# Designing a nanobody against a DUF4376 domain-containing protein

The target is a DUF4376 domain-containing protein from Rhodospirillales: MPTITKIAKLTSPLRQIRFEAERRITKGIFVNGSPFRCDEVSSQRVGEIVQAFADELIDEDGVRFATAAGVLMTLTSEAQARLIFDAMRHYRQACLAVSAQLQTDPPTVISDDAHWPVPESVTV

The starting nanobody, numbered sequentially along its chain, is: EVQLVESGGGLVQPGGSLRLSCAASDYTFDIGIMGWYRQAPGKGREFVAAIFRRGRTKYADSVKGRFTISRDNSKNTVYLQMNSLRAEDTAVYYCAARDFDNPSPTYWGQGTQVTVSS

This is the structural model for those sequences.
């Protein structure tokens, strides 16, 4: 079986760019200083919380969720949930936009932070 | 694990009333919100009413003023009093419960048929 080094040499620059975007999206943003993943599952979960607040289906006790580091938080308003959701969406969209642009003219060092958006920080 | 058991469905004439009951079987689970959804043939499941842990209620616009949700904590039971029933209320009614960790229902009953017909 090929080694990890041999597999990396066979990967096209386009696949490397898409992988780097997904890696950054998964690493995510910061919520109250804790890393918060922006992958598809995490985005769907927060979107469901926003919708439940909008439908008035969450009471004053709120809803509990966890950051990537396992830090538990309770959201008690639609505004809190929307603040997180909007930041997640903006960061994900920014990473995907950079991915699309770099794929048209791949750089030598794909992982250079200068190519990629800076993660947002949200305080709730 | 929570089990939800509905009862009280049946056939009723327009303008009539029914009272649905939903008993929850597991008192150790942190159930914050119980409610009712309904599904008419060929349609998606729609929200009807909810009662929150502290007694607040929420109703779909189509049932406001006609339906009343209530809770008997001593029996771990939620009720839906349905008055002034109309043909368009015909559906399978599902009891649903949501814990504190989820924004949407994760526990569902088997459903009880309500038919409003002349």
């Amino acid at each position: 079986m090929p080694t990890i080094t041999k597999i990396a040499k066979l990967t096209s620059p386009l696949r490397q760019i898409r992988f780097e975007a997904e890696r950054r999206i998964t690493k995510g943003i910061f919520v109250n200083g804790s890393p918060f993943r922006c992958d598809e599952v995490s985005s769907q979960r927060v979107g469901e919380i926003v919708q439940a607040f909008a439908d008035e289906l969450i009471d004053e006790d709120g809803v509990r969720f966890a950051t990537a580091a396992g830090v538990l938080m309770t959201l008690t308003s639609e505004a809190q949930a929307r603040l997180i959701f909007d930041a997640m969406r903006h960061y994900r969209q920014a990473c995907l936009a950079v991915s699309a642009q770099l794929q048209t003219d791949p750089p030598t060092v794909i992982s250079d932070d200068a190519h990629w958006p800076v993660p947002e920080s949200v305080t709730v | 694990e929570v089990q939800l058991v509905e009862s009280g469905g049946g056939l009723v004439q327009p303008g009539g009333s029914l009272r649905l009951s939903c008993a929850a079987s597991d008192y150790t689970f942190d159930i914050g919100i119980m409610g009712w959804y309904r599904q008419a043939p060929g349609k998606g499941r729609e929200f009807v009413a909810a009662i929150f842990r502290r007694g607040r209620t929420k109703y779909a616009d189509s049932v406001k003023g006609r339906f009343t949700i209530s809770r008997d904590n001593s029996k771990n039971t939620v009720y839906l009093q349905m008055n002034s029933l109309r043909a368009e209320d015909t559906a399978v009614y599902y009891c649903a419960a949501r814990d504190f960790d989820n924004p949407s229902p994760t526990y569902w009953g088997q459903g009880t048929q309500v038919t409003v017909s002349s």

All structures and binding outcomes here are computed, not measured.

## The CDR2 and CDR3 loops

How does a binder with R to K at position 54 and P to S at position 103 look for binding?

Result: Poor; predicted binding deteriorates. Neither this mutant nor the starting design docks convincingly, so contacts cannot say why. The start remains the incumbent, the best design so far.

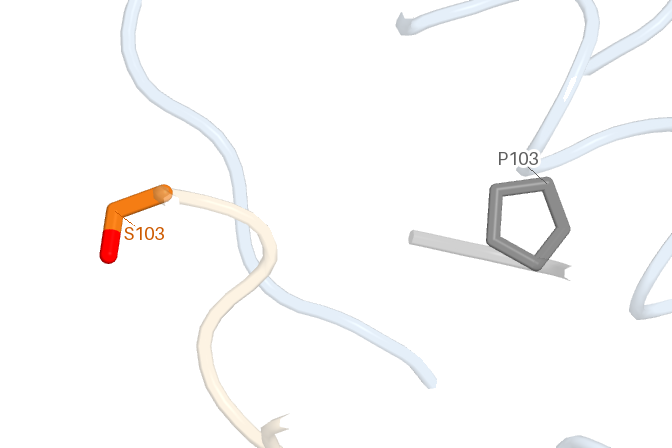
P to S at position 103, old binder overlaid on the new pose, with the old side chain gray, the new orange and no target residue (blue in other views) close enough to draw. Throughout, dashed lines are the polar contacts of just the one model drawn; some don't hold up in repeat predictions, and the text doesn't count them.

Suppose we introduce R to S at position 54, R to K at position 98 and N to T at position 102. What happens?

Result: Predicted binding decreases. Again there is no reliable pose to interpret.

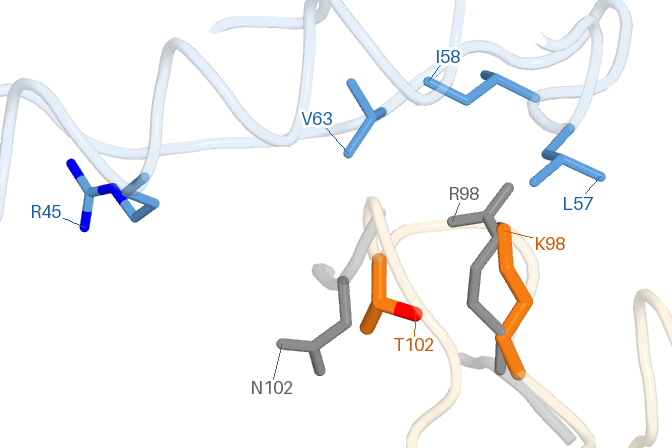
R to K at position 98 and N to T at position 102, with target R45, L57, I58 and V63.

How would you characterise the effect of F to S at position 52 with R to Y at position 53?

Result: Impaired binding is predicted. CDR2 loses an aromatic ring at one site and gains one next door, and its placement stays uncertain.

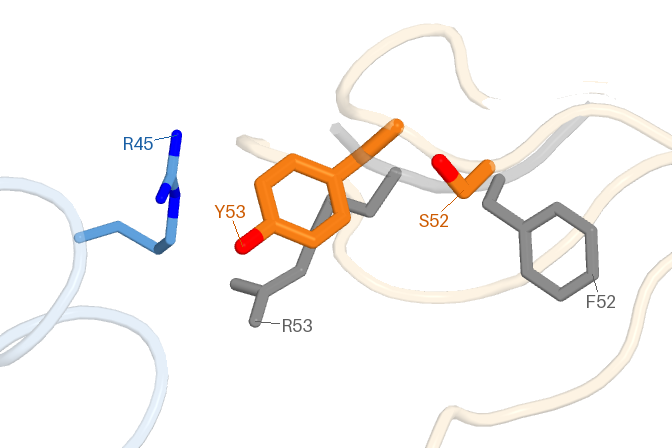
F to S at position 52 and R to Y at position 53, old binder overlaid on the new pose, with target R45.

Would F to Y at position 52 with D to S at position 101 bind better or worse than the incumbent?

Result: Worse, by prediction. Adding a hydroxyl to the ring and removing a CDR3 charge produces no dependable interface.

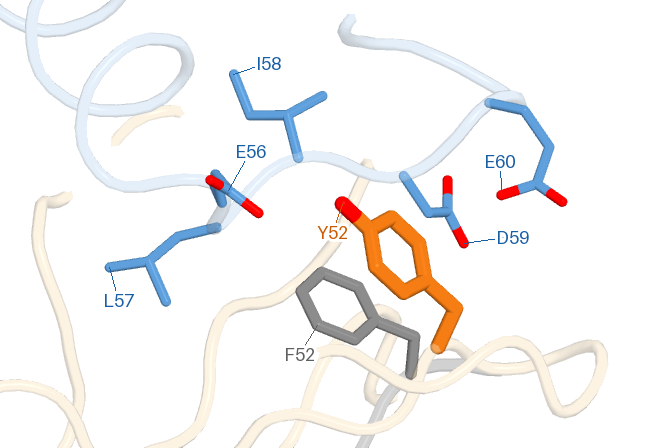
F to Y at position 52, with target E56 through E60.

How do F to E at position 52, R to W at position 56 and F to D at position 100 look together?

Result: Unpromising; computed binding declines. Two rings become acids and an arginine becomes a ring, but the docking is too uncertain to assign a cause.

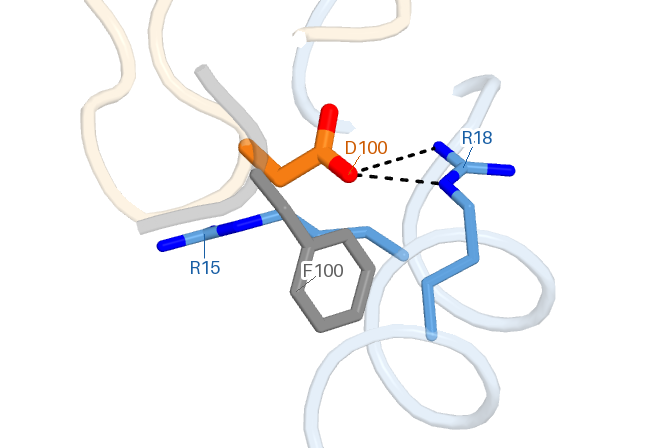
F to D at position 100, old binder overlaid on the new pose, with target R15 and R18.

## Position 33 and the surrounding loops

What happens if we introduce I to F at position 33, in CDR1?

Result: Predicted binding increases greatly, and this mutant becomes the incumbent. A credible pose appears, with F33 just grazing target L57. So light a contact hardly explains the gain; perhaps the substitution affects how the binder's loops sit.

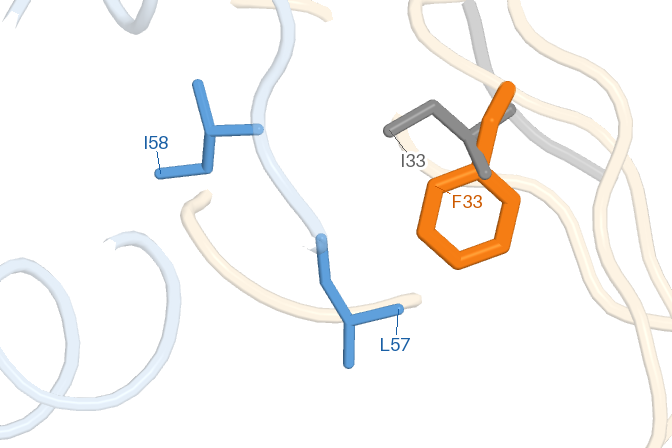
I to F at position 33, with target L57 and I58.

What is the effect of N to D at position 102, in CDR3?

Result: Impaired binding in the model, so N102 stays. The asparagine brushes target R45 and V63, whereas aspartate forms a salt bridge with R45, and binder F33 settles against L57. However, binder R54 loses its packing on E60, and binder R98 loses both its packing on I58 and its hydrogen bond to the G62 backbone. These losses plausibly outweigh the new charge pair.

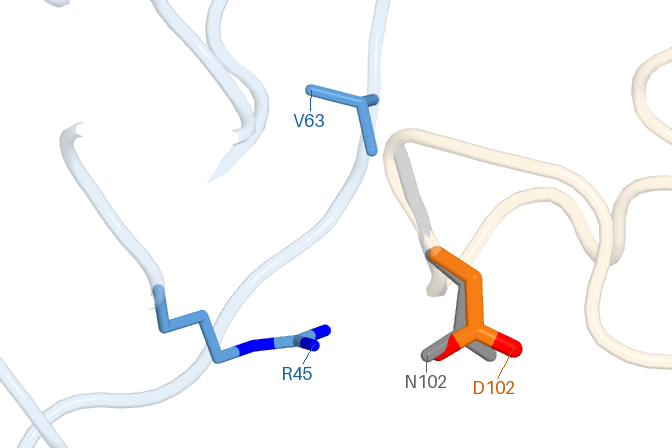
N to D at position 102, with target R45 and V63.

Would F to I at position 33, K to R at position 58 and D to R at position 101 bind better or worse?

Result: Far worse, the prediction says, with no trustworthy pose. In the incumbent, binder K58 lies against target E56 and L57 and forms a salt bridge with E56. Binder D101 pairs with target R64 and hydrogen-bonds through its backbone to R45. An arginine there could repel both, but restoring I33 also undoes the earlier gain, so the causes cannot be separated.

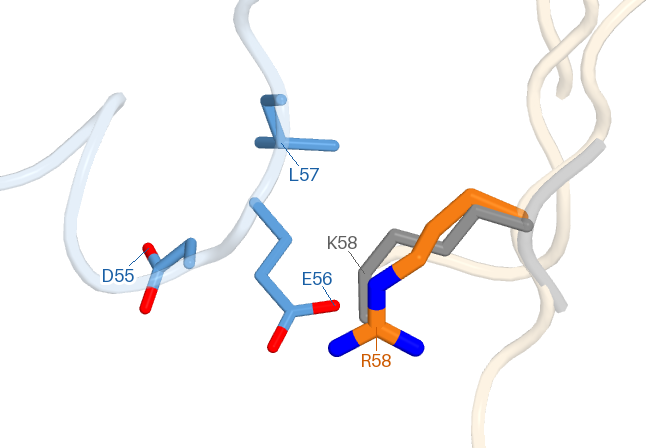
K to R at position 58, with target D55, E56 and L57.

How does F to K at position 33 look for binding?

Result: Very poor; predicted binding deteriorates sharply and the pose becomes unreliable. Lysine may be unwelcome because it puts a charge beside the hydrophobic target L57, which the ring skims.

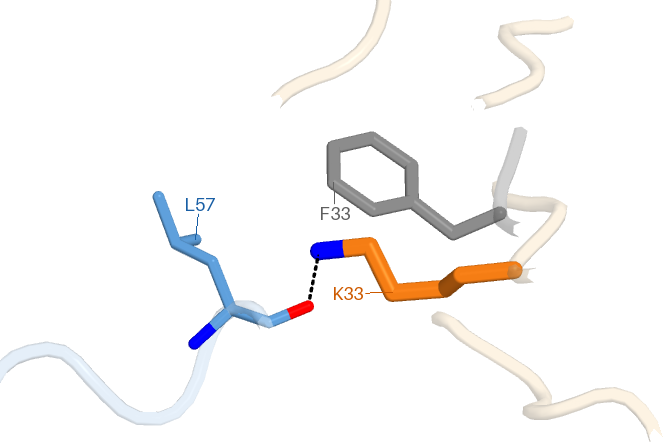
F to K at position 33, with target L57.

Suppose we introduce D to V at position 99. What happens?

Result: Predicted binding falls steeply, and the docking loses its certainty. Binder D99 has no lasting contact with the target, so contacts do not explain this. It may help shape CDR3.

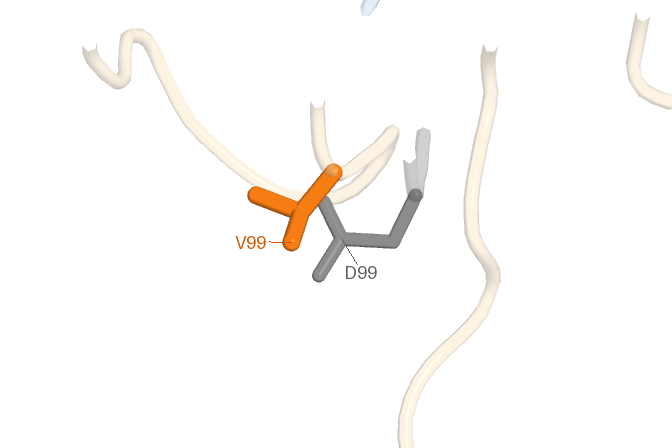
D to V at position 99, with no target residue close enough to draw.

How would you characterise F to A at position 33, F to Y at position 100 and P to L at position 105?

Result: Severely impaired binding is predicted, without a settled pose. In the incumbent, binder F100 rests on target D61 and shares a backbone-to-backbone hydrogen bond with R64, F33 grazes L57, and P105 has no steady partner. An added hydroxyl at 100 might disturb the fit, but no substitution is isolated here.

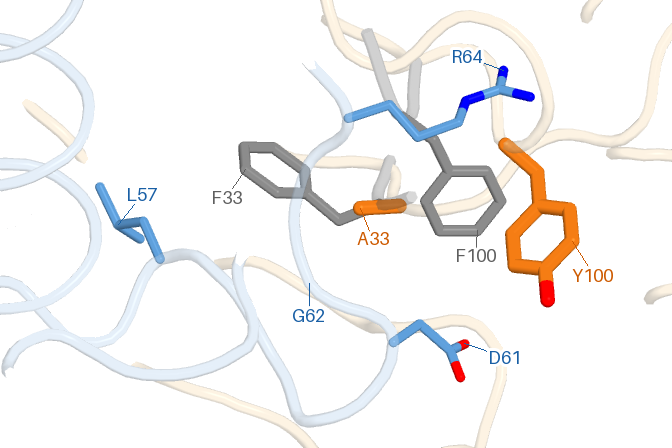
F to Y at position 100 and F to A at position 33, mutant overlaid on the earlier pose, with target L57, D61, G62 and R64.

Would F to S at position 29 with F to A at position 33 bind better or worse than the incumbent?

Result: Better, by prediction, and both substitutions carry forward. Position 29 has no steady target contact before or after, and A33 gives up the light touch on L57, so contacts leave the gain unexplained. Evidently a ring at 33 is dispensable, at least alongside S29.

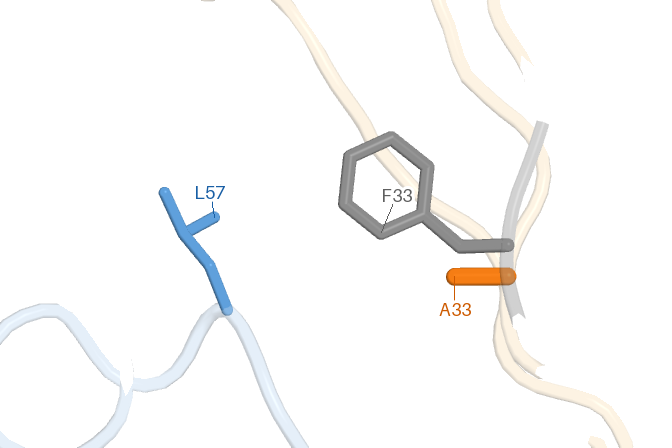
F to A at position 33, with target L57.

## Facing the target's helix and loop

How do M to Y at position 34, N to D at position 102 and P to L at position 105 look for binding?

Result: Promising; predicted binding improves, giving a new incumbent. Binder Y34 just reaches target L57, where methionine made no steady contact. D102 replaces a light touch on R45 and V63 with a salt bridge to R45, while position 105 still has no regular partner.

The pose also shifts. Binder A33 now packs against L57, framework Y37 hydrogen-bonds to the D55 backbone, and framework F47 moves from L57 to E56. Binder D30 loses a salt bridge with R64, and R54 its packing on E60. The substitution at 102 was unfavorable alone, so its value seems to depend on its surroundings, and credit belongs to the combination.

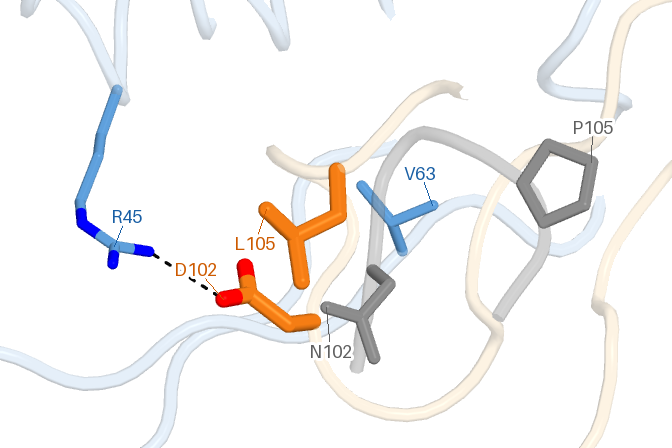
N to D at position 102 and P to L at position 105, with target R45 and V63.

What happens if we introduce F to I at position 52, in CDR2?

Result: Predicted binding decreases drastically, leaving no convincing pose. Binder F52 lies across target L57, I58 and D59. Isoleucine is also hydrophobic, but its smaller, branched shape probably cannot cover that stretch as a flat ring does.

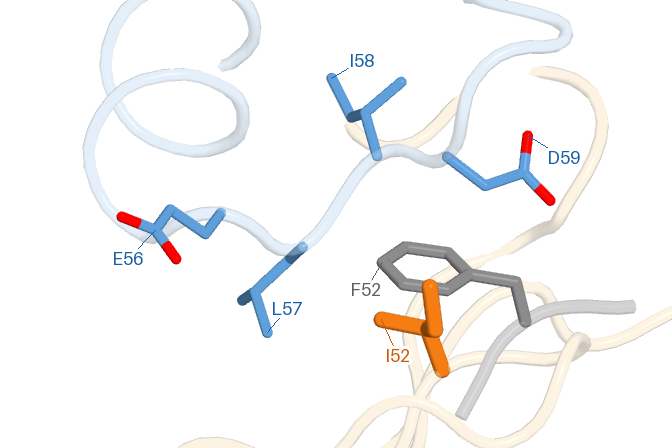
F to I at position 52, with target E56, L57, I58 and D59.

What is the effect of R to V at position 98 with S to W at position 104?

Result: Greatly impaired binding in the model. Binder R98 packs against target L57 and I58 and hydrogen-bonds to the L57 backbone; valine keeps only the L57 packing. W104 still rests on R45 and I49 but lacks serine's hydrogen bond to R45. Binder Y37 gains packing on L57, while D102 loses its salt bridge. Hydrophobic contact seems a poor exchange for these polar links.

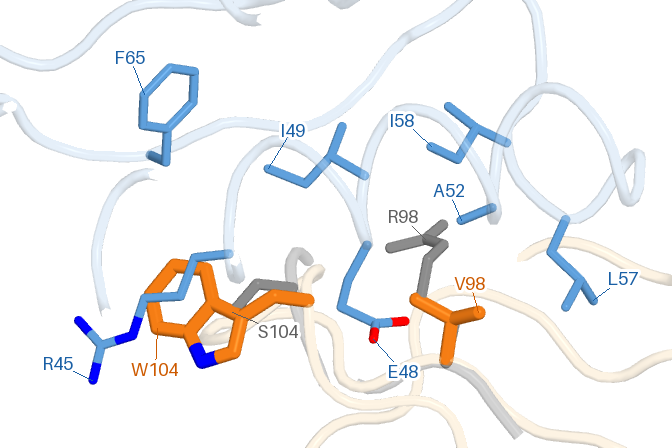
S to W at position 104 and R to V at position 98, with target residues including R45, I49, L57 and I58.

Would D to N at position 101 with P to F at position 103 bind better or worse?

Result: Much worse, by prediction, and the pose is no longer dependable. In the incumbent, binder D101 only brushes target R64, while P103 nestles against I49, V63 and R64. Losing proline's compact, rigid ring may matter, though the lost charge could too.

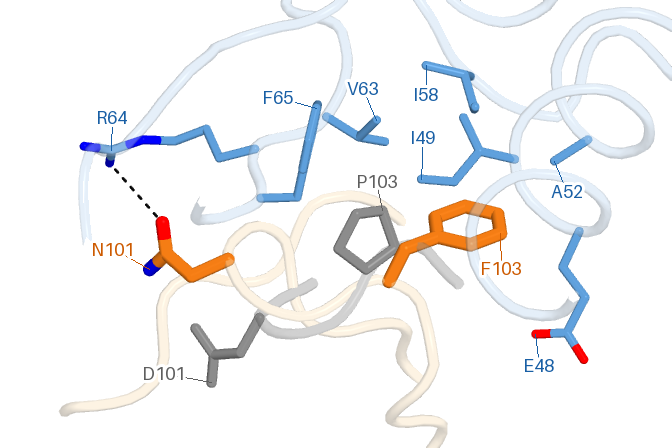
P to F at position 103 and D to N at position 101, with target residues including I49, V63 and R64.

How do G to V at position 35, R to K at position 98 and S to M at position 104 look?

Result: Very poor; predicted binding deteriorates heavily, with no credible docking. Binder G35 lies just within reach of target L57, where valine could crowd. Lysine keeps R98's charge but not its broad hydrogen-bonding group, and methionine cannot supply S104's hydroxyl to target R45. Any of these may contribute.

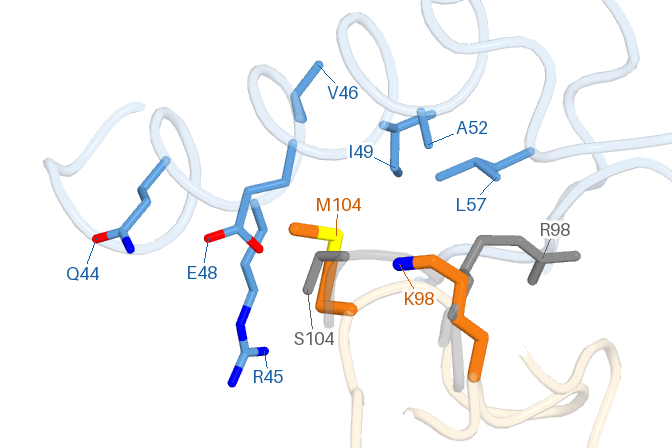
S to M at position 104 and R to K at position 98, with target residues including R45, I49 and L57.

## The whole interface

The best design overall carries S29, A33, Y34, D102 and L105. It is predicted to bind far better than the start, through a confidently modelled interface.

Its sequence is: EVQLVESGGGLVQPGGSLRLSCAASDYTSDIGAYGWYRQAPGKGREFVAAIFRRGRTKYADSVKGRFTISRDNSKNTVYLQMNSLRAEDTAVYYCAARDFDDPSLTYWGQGTQVTVSS

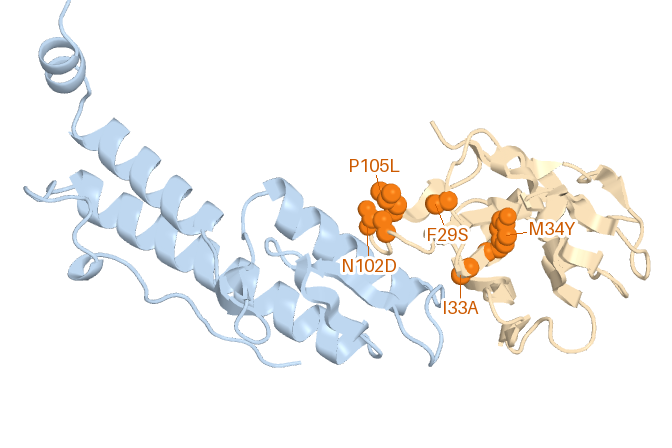
The final complex, target pale blue and binder pale orange, with side chains that differ from the start as orange spheres.

What does this target want? Along its loop from E56 to D61, the predictions favor nonpolar packing flanked by positive charges. Binder A33, F52 and R98 gather around L57, with an aromatic ring preferred at 52 and arginine reaching the target backbone from 98. Binder R54, R56 and K58 form salt bridges with D61, with D59 and E60, and with E56, respectively. The aromatic framework residues Y37 and F47 meet D55 and E56.

At the target's helix and neighbouring strand, the predictions favor compact CDR3 side chains: an acid at 102 for R45 in this pose, proline at 103 against I49, V63 and R64, and a small hydrogen-bonding residue at 104. They disfavor lysine at 33, isoleucine at 52 and valine at 99. Combinations that replace R98 or add bulk at 103 or 104 also fare badly, as does a new salt bridge that comes at the cost of surrounding contacts.